Side-chain substitutions in a nanobody against a phage NinX family protein

The target is a phage protein of the NinX family from Enterobacterales, possibly a single domain of it: MSKISNLVGNRLDWAVAIAIGEKNPQISFGGGVCVVSHGHTQHRFLPSEEWSHGGPLIERFKVDFSSNHENGYEARCDDGQATGWQSGPTPLIAICRAVVAAKLGETVEMSDGFRDAQEEAKP

The starting nanobody, numbered sequentially along the chain rather than by an antibody scheme: QVQLVESGGGLVQPGGSLRLSCAASGFPISSRYMSWVRQAPGEGFEWVSSITRSGFTDDGDSAKGRFTTSRDDAKNTLYLQMSNLQPEDTGVYYCATYDYDTPDDSPDSWGQGTQVTVSS

Predicted starting complex, target first:
Amino acid sequence: MSKISNLVGNRLDWAVAIAIGEKNPQISFGGGVCVVSHGHTQHRFLPSEEWSHGGPLIERFKVDFSSNHENGYEARCDDGQATGWQSGPTPLIAICRAVVAAKLGETVEMSDGFRDAQEEAKP
Amino acid sequence: QVQLVESGGGLVQPGGSLRLSCAASGFPISSRYMSWVRQAPGEGFEWVSSITRSGFTDDGDSAKGRFTTSRDDAKNTLYLQMSNLQPEDTGVYYCATYDYDTPDDSPDSWGQGTQVTVSS
Repeated sequence: MSKISNLVGNRLDWAVAIAIGEKNPQISFGGGVCVVSHGHTQHRFLPSEEWSHGGPLIERFKVDFSSNHENGYEARCDDGQATGWQSGPTPLIAICRAVVAAKLGETVEMSDGFRDAQEEAKP
Repeated sequence: QVQLVESGGGLVQPGGSLRLSCAASGFPISSRYMSWVRQAPGEGFEWVSSITRSGFTDDGDSAKGRFTTSRDDAKNTLYLQMSNLQPEDTGVYYCATYDYDTPDDSPDSWGQGTQVTVSS
């Protein structure tokens, strides 16, 4: 079990993909980025690092957002769930953690499944 | 021309330390996800660690507490500091990168690898 407060990078991106309803998001070979598929087209999905991917979550999940110069950033989903504020060192990380918390809870089981998928990838 | 060149591998005794380097050219190292992977003889590839474009690192289970990934943007170089090495850490270590603009489920580039051997 991983606490969402510890999620960054490809693990956080993967958790967001699961939380928003992508069915089998993949981690690219070598643990670099999350990949999602729509039909026959694949897309790299980096909501925690890329504003064009993560920014739309704000409107979709009615994310409240606050900056705190001493503690980074905080976010919370106003999508009908009673979750607390989630923090992050960047706005996108806070927003992503808020969406994951609202949909999956404050812990996520992913480490074994994540590693198994990567072990099958080859150059 | 994207290039990745790993170095710093060698023979070390159990409990020893090594620092691997991955010199990148053709792109700013801060512009892409990068990772360290390794392959033991006769086995598949194992994720060791990754670093986001923003500089946040994450480690695989086998690396936790023993390996530290870092990046020097001015030298365009990724590092893996390995400590308390054990025989099961033996393998070829590669650095890999992913271009954020290219949809693909495999690395866009990786190097030739550097051999790490942990043996008494």

Every structure and outcome here reflects a computer model's view of the interface, and none is a laboratory measurement.

The first round changes the binder's Thr57 to Ile, Thr102 to Ser and Asp105 to Pro. Predicted binding is essentially unchanged. Position 57 in CDR2 hardly reaches the target with either side chain. In CDR3, Ser102 keeps the hydrogen bond to target Arg44, which comes from the binder's backbone and needs no threonine. Pro105 trades a backbone hydrogen bond with target Phe29 for one to Ser28 and contact with Val35. The starting design remains the parent, the best design so far and the basis for further substitutions.

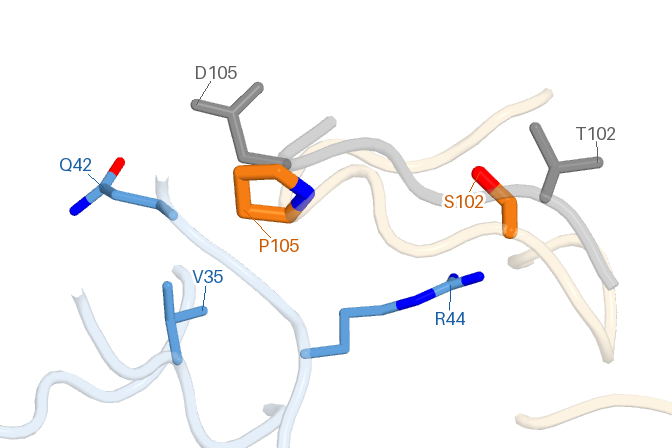
Asp105 to Pro and Thr102 to Ser near target Val35, Gln42 and Arg44, with the old binder laid onto the new pose, old side chains in gray, new ones in orange and target residues in blue. The close-ups each come from a single predicted structure, whose polar contacts are dashed; the description keeps to bonds found in a majority of the models.

Round two combines Ser35 to Asn, Pro103 to Val and Asp108 to Tyr. By the model, this variant is far less likely to bind. It has no reliable placement on the target, so only the parent's contacts offer clues. There, Ser35 in CDR1 hydrogen bonds to the backbone of target Gly30, and Asp108 in CDR3 forms a salt bridge with target Arg44, while Pro103 only grazes the surface. Crowding at 35 or lost charge at 108 could be responsible. The parent stays.

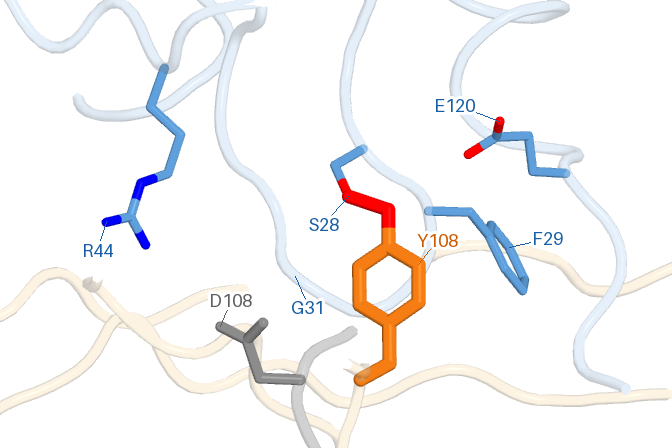
Asp108 to Tyr, shown with target Ser28, Phe29, Gly31 and Arg44.

Round three makes Ser54 to Gly, Tyr98 to Asp and Pro107 to Arg. Predicted binding is improved, and the pose shifts. Tyr98 in CDR3 hydrogen bonded to the backbone of target Phe29 and Gly30; Asp98 instead forms a salt bridge with target Arg44 while still touching Val33. Gly54 in CDR2 keeps only the backbone bond to target Glu49. Arg107 gives up proline's contact with target Phe29, which now rests against framework Val37 and Trp47. The new charge pair is a plausible benefit, though it is not tested alone. All three substitutions carry forward.

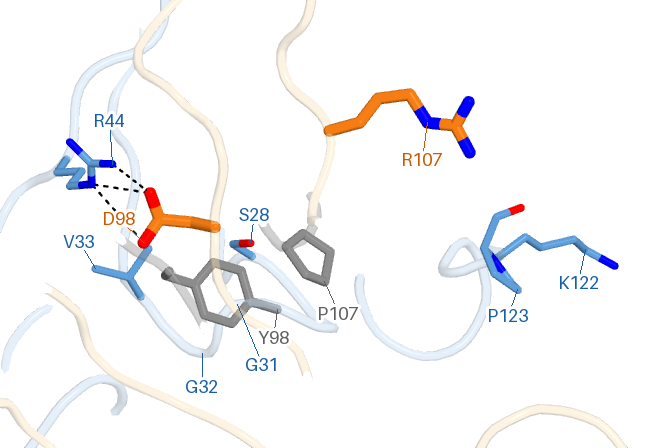
Tyr98 to Asp and Pro107 to Arg, with target residues including Ser28, Val33 and Arg44.

Round four is a single substitution, Phe56 to Gly. The modelled interaction gets much weaker, with no trustworthy pose. In the parent, this CDR2 ring lies against target Val8, Pro89, Thr90 and Ile93. Glycine cannot cover that largely nonpolar patch and also loosens the loop, so the ring appears to be an anchor. The parent keeps it.

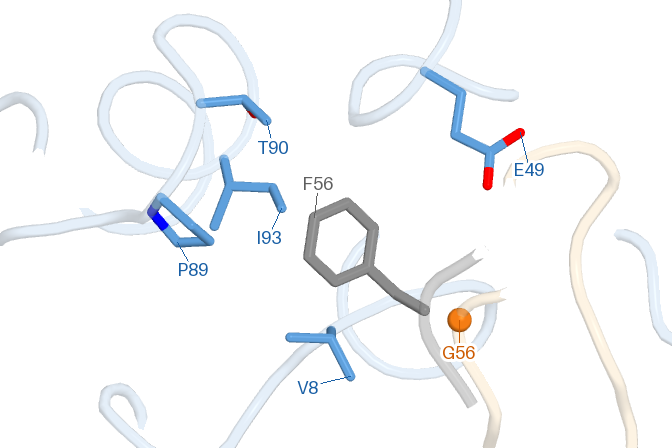
Phe56 to Gly beside target Val8, Pro89, Thr90 and Ile93.

In round five, Thr52 to Ser accompanies Asp98 to Trp and Arg107 to Pro. The variant is predicted to bind worse, in a shifted pose. Ser52 still hydrogen bonds to target Glu49, and Pro107 regains target Phe29. Trp98 spreads across target Phe29, Gly30, Gly32 and Val33 but cannot pair with Arg44, and binder Tyr33 loses its hydrogen bond to target Asp13. The added nonpolar contact seems not to repay the polar losses, and the substitutions are dropped.

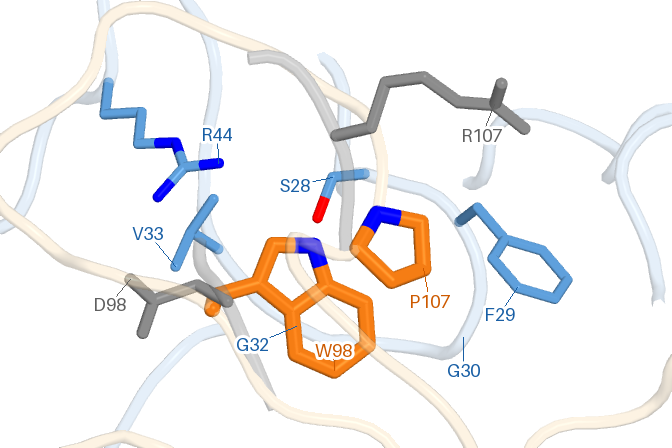
Asp98 to Trp and Arg107 to Pro near target Phe29, Val33 and Arg44, with the old binder laid onto the new pose.

Round six introduces Pro28 to Thr, Tyr33 to Arg and Ser106 to Ile. The modelled interaction gets stronger. In CDR1, Tyr33 already lay between target Asp13 and Glu49, but without a charge. Arg33 forms salt bridges with both, hydrogen bonds to Ser48 and the Gly32 backbone, and still rests on Gly9 and Leu46. In CDR3, where Ser106 made no lasting contact, Ile106 settles against target Val35, Gln42, His43 and Arg44. Position 28 stays clear of the target. Charge matching and extra burial may both contribute, and this variant becomes the parent.

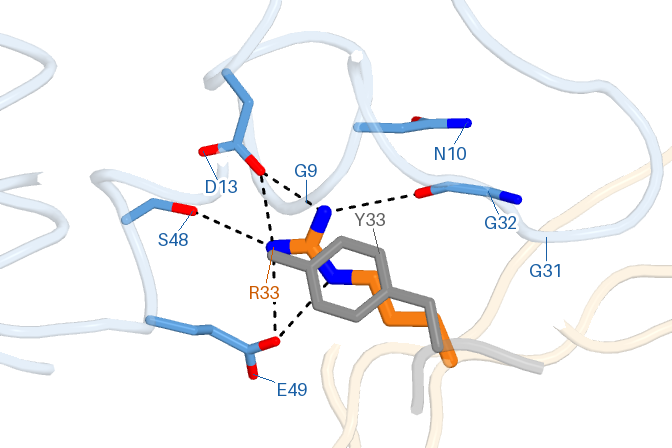
Tyr33 to Arg among target Gly9, Asp13, Gly32, Ser48 and Glu49.

Round seven changes Asp99 to Asn, and predicted binding stays about level. This CDR3 residue hydrogen bonds to target Arg44 through its backbone before and after, which probably explains why its charge is dispensable. Asp99 is retained.

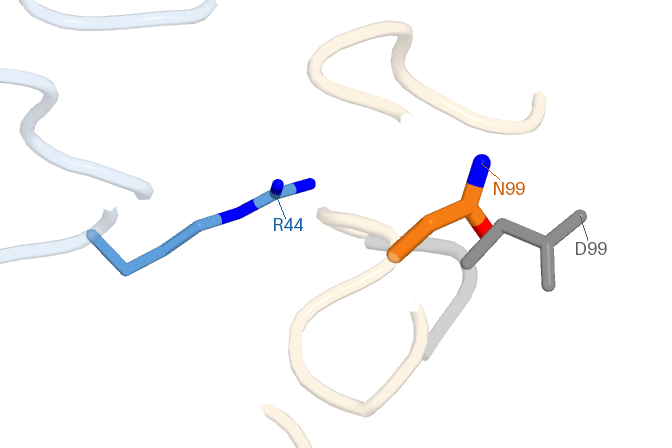
Asp99 to Asn next to target Arg44.

Round eight changes Gly54 to Val. By the model, the nanobody is now more likely to bind. The local contact does not explain this, since both residues make the same backbone hydrogen bond to target Glu49. The gains lie elsewhere: binder Arg33 touches target Val33, framework Phe45 hydrogen bonds through its backbone to target Lys122, and framework Asp61 pairs with target Arg115. Valine may stiffen CDR2 and adjust how the binder sits. Val54 joins the parent.

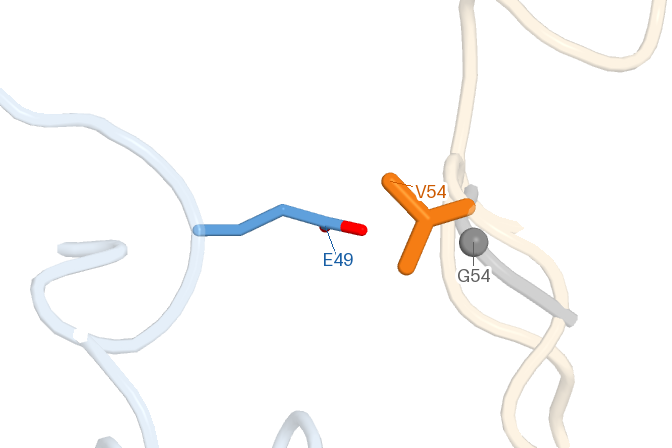
Gly54 to Val beside target Glu49.

Round nine brings Arg53 to Tyr, Asp98 to Glu and Asp108 to Glu. Predicted binding is sharply reduced. Arg53 in CDR2 formed salt bridges with target Glu49 and Glu50, whereas Tyr53 finds no stable partner. The longer acids remain engaged: Glu98 still pairs with target Arg44, though it leaves Val33, and Glu108 bonds to the target backbone and reaches Lys122. Losing the positive charge at 53 is the most visible cost, although the acids may also fit less well. The parent stands.

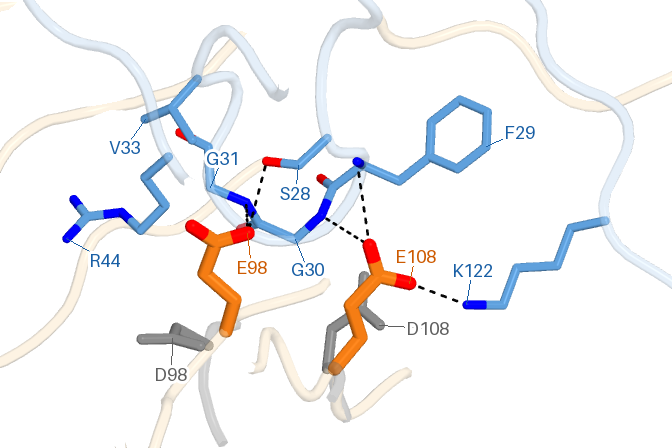
Asp98 to Glu and Asp108 to Glu near target Gly30, Gly31, Arg44 and Lys122, with the old binder laid onto the new pose.

Round ten tries Thr52 to Asp, Asp59 to Gly and Asp98 to Ser. This design is predicted to bind far worse. Thr52 hydrogen bonded to target Glu49, and Asp52 puts a negative charge beside that same acid. Ser98 forfeits the salt bridge with target Arg44 and merely brushes its neighbours. Gly59 preserves the backbone bond to target Arg11. Repulsion at one site and lost attraction at another probably add up, and nothing is kept.

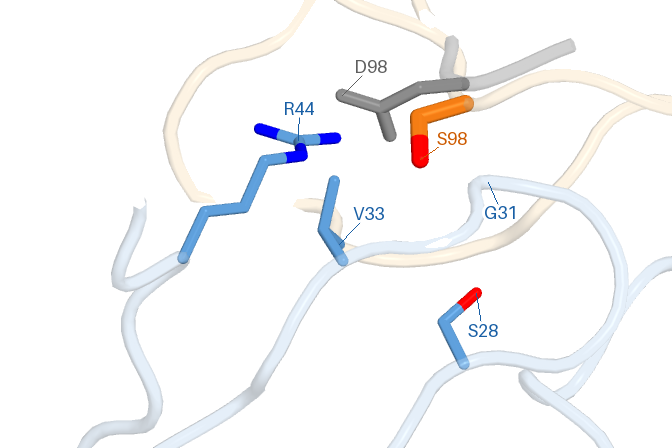
Asp98 to Ser, with target Ser28, Gly31, Val33 and Arg44.

Round eleven consists of Arg33 to Leu, Ser50 to Tyr and Asp59 to Glu. The modelled interaction weakens greatly. Leu33 still touches target Val33 and Leu46 but cannot pair with Asp13 or Glu49. In CDR2, Tyr50 reaches target Gly9 and Asn10, where serine made almost no contact, and Glu59 loses the backbone bond to target Arg11. Nonpolar contact looks like a poor replacement for these polar links. The parent is unaltered.

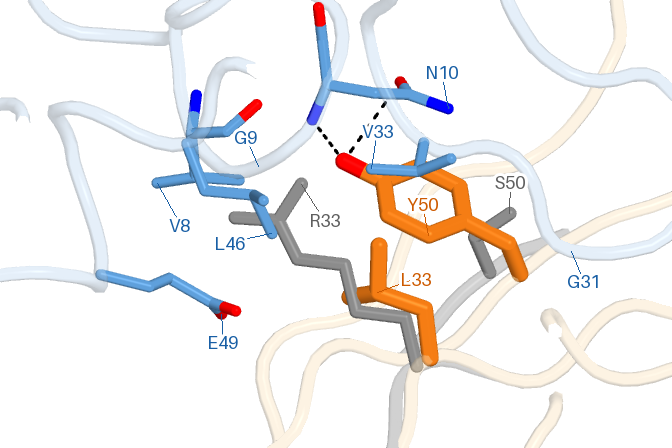
Arg33 to Leu and Ser50 to Tyr among target Gly9, Asn10, Val33, Leu46 and Glu49.

With Thr52 to Lys, Val54 to Asn and Asp108 to Asn in round twelve, predicted binding falls steeply. The model cannot settle on a pose. In the parent, Thr52 and Val54 both hydrogen bond to target Glu49, and Asp108 bonds to the backbone of target Gly30 and Gly31. Lysine complements Glu49 in charge but may be too long here, and asparagine is a weaker hydrogen bond acceptor than aspartate. The causes cannot be separated, and the variant is set aside.

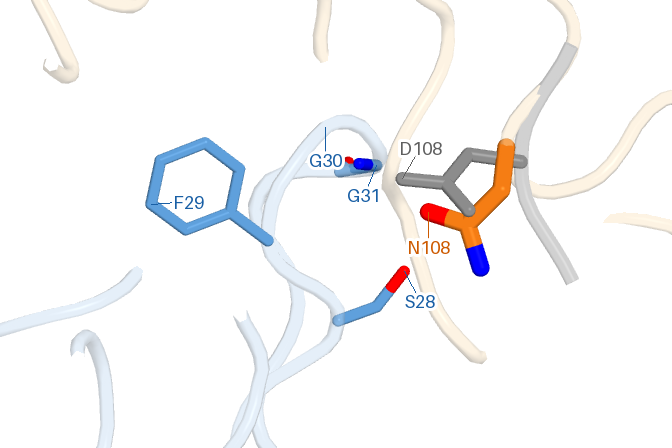
Asp108 to Asn near target Ser28, Phe29, Gly30 and Gly31, with the variant laid onto the earlier design's pose.

Round thirteen substitutes Arg53 to Lys, Asp58 to Thr and Arg107 to Tyr. The result is much less likely to bind, by the model. Lys53 keeps the salt bridge to target Glu50 but not to Glu49, perhaps because it lacks arginine's broad charged tip. Thr58 in CDR2 exchanges a salt bridge with target Arg11 for contacts with Val8, Gly9 and Asn10. Position 107 contributes little direct contact either way. The lost charge pairs are the likeliest explanation, and the parent continues.

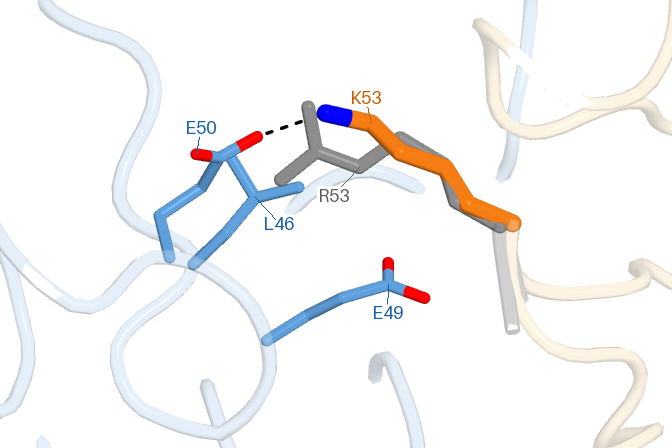
Arg53 to Lys beside target Leu46, Glu49 and Glu50.

Round fourteen joins Phe56 to Gly with Ile106 to Phe and Arg107 to Pro. Predicted binding is greatly reduced, and the binder moves. Gly56 retains only a faint contact with target Val8. Phe106 lies on target Gly30 instead of Val35, Gln42 and Arg44, Pro107 skims Gly30 and Gly31, and binder Arg33 loses target Asp13. Removing Phe56 was already costly alone, so this says little about the other substitutions. None is adopted.

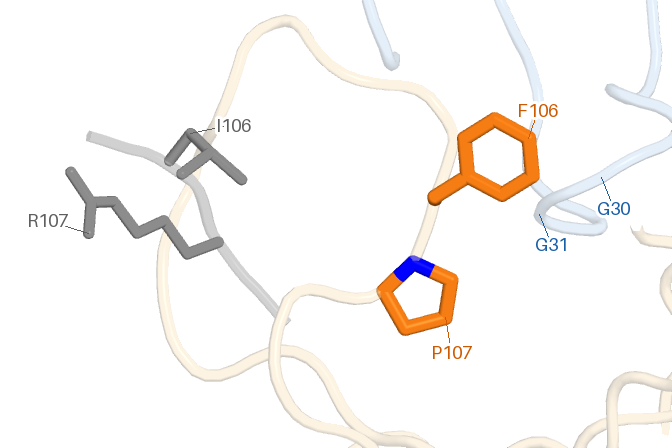
Ile106 to Phe and Arg107 to Pro near target Gly30 and Gly31, with the old binder laid onto the new pose.

Round fifteen makes Arg33 to Ser, Ala96 to Gln and Ile106 to Gln. The variant is predicted to bind much worse, and no dependable pose emerges. Serine cannot reproduce Arg33's salt bridges to target Asp13 and Glu49. Glutamine may crowd target Gly30, against which Ala96 of CDR3 sits, and at 106 it replaces a nonpolar partner for target Val35. Any of these could matter, and the parent is kept.

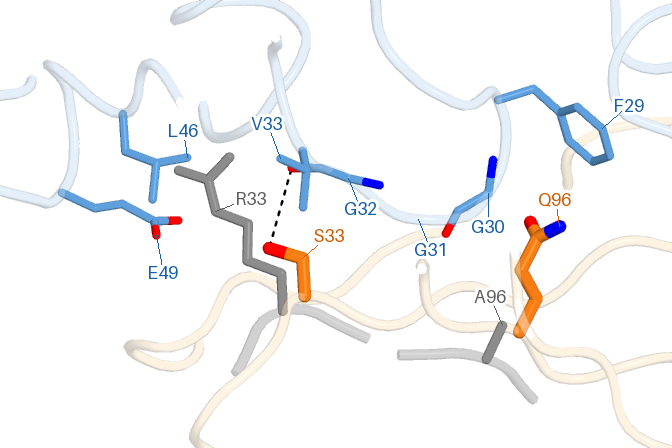
Arg33 to Ser and Ala96 to Gln, with target residues including Gly30, Val33, Leu46 and Glu49.

The best design overall comes from round eight and is predicted to bind far better than the start. It carries Pro28 to Thr, Tyr33 to Arg, Ser54 to Val, Tyr98 to Asp, Ser106 to Ile and Pro107 to Arg: QVQLVESGGGLVQPGGSLRLSCAASGFTISSRRMSWVRQAPGEGFEWVSSITRVGFTDDGDSAKGRFTTSRDDAKNTLYLQMSNLQPEDTGVYYCATDDYDTPDDIRDSWGQGTQVTVSS

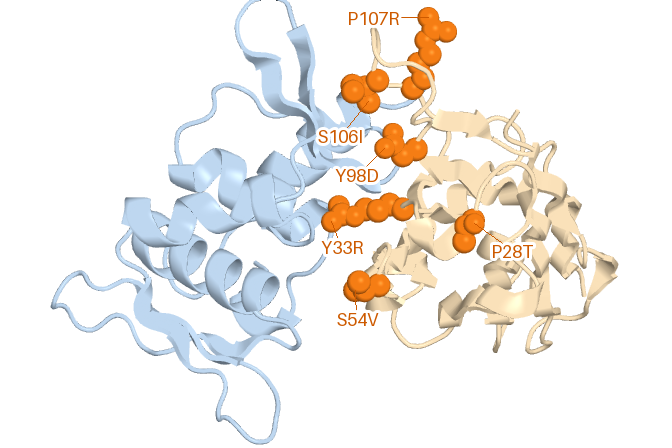
The whole final complex, with the target in pale blue, the binder in pale orange and side chains that differ from the start as orange spheres.

Against this target, the predictions favor matched charges. Binder arginines at 33 and 53 face target Asp13, Glu49 and Glu50, and Thr52 offers Glu49 a small, neutral hydrogen bond donor. Binder aspartates at 58 and 98 meet target Arg11 and Arg44, while Asp108 and Ser35 bond to the target's glycine-rich loop around Gly30.

The predictions also favor Phe56 on the target patch around Pro89 and Ile93, Ile106 against target Val35, and framework Val37, Phe45, Trp47 and Trp110 around target Phe29. Valine is preferred to glycine at 54, probably for indirect reasons, and positions 57, 99, 102 and 105 tolerate the substitutions tried. The model disfavors stripping away the ring at 56, and it disfavors variants that put an acid at 52, remove the paired charges or enlarge the small residues beside target Gly30. Only the preferences at 54 and 56 and the tolerance at 99 rest on single substitutions; the others are inferred from contacts and combined changes.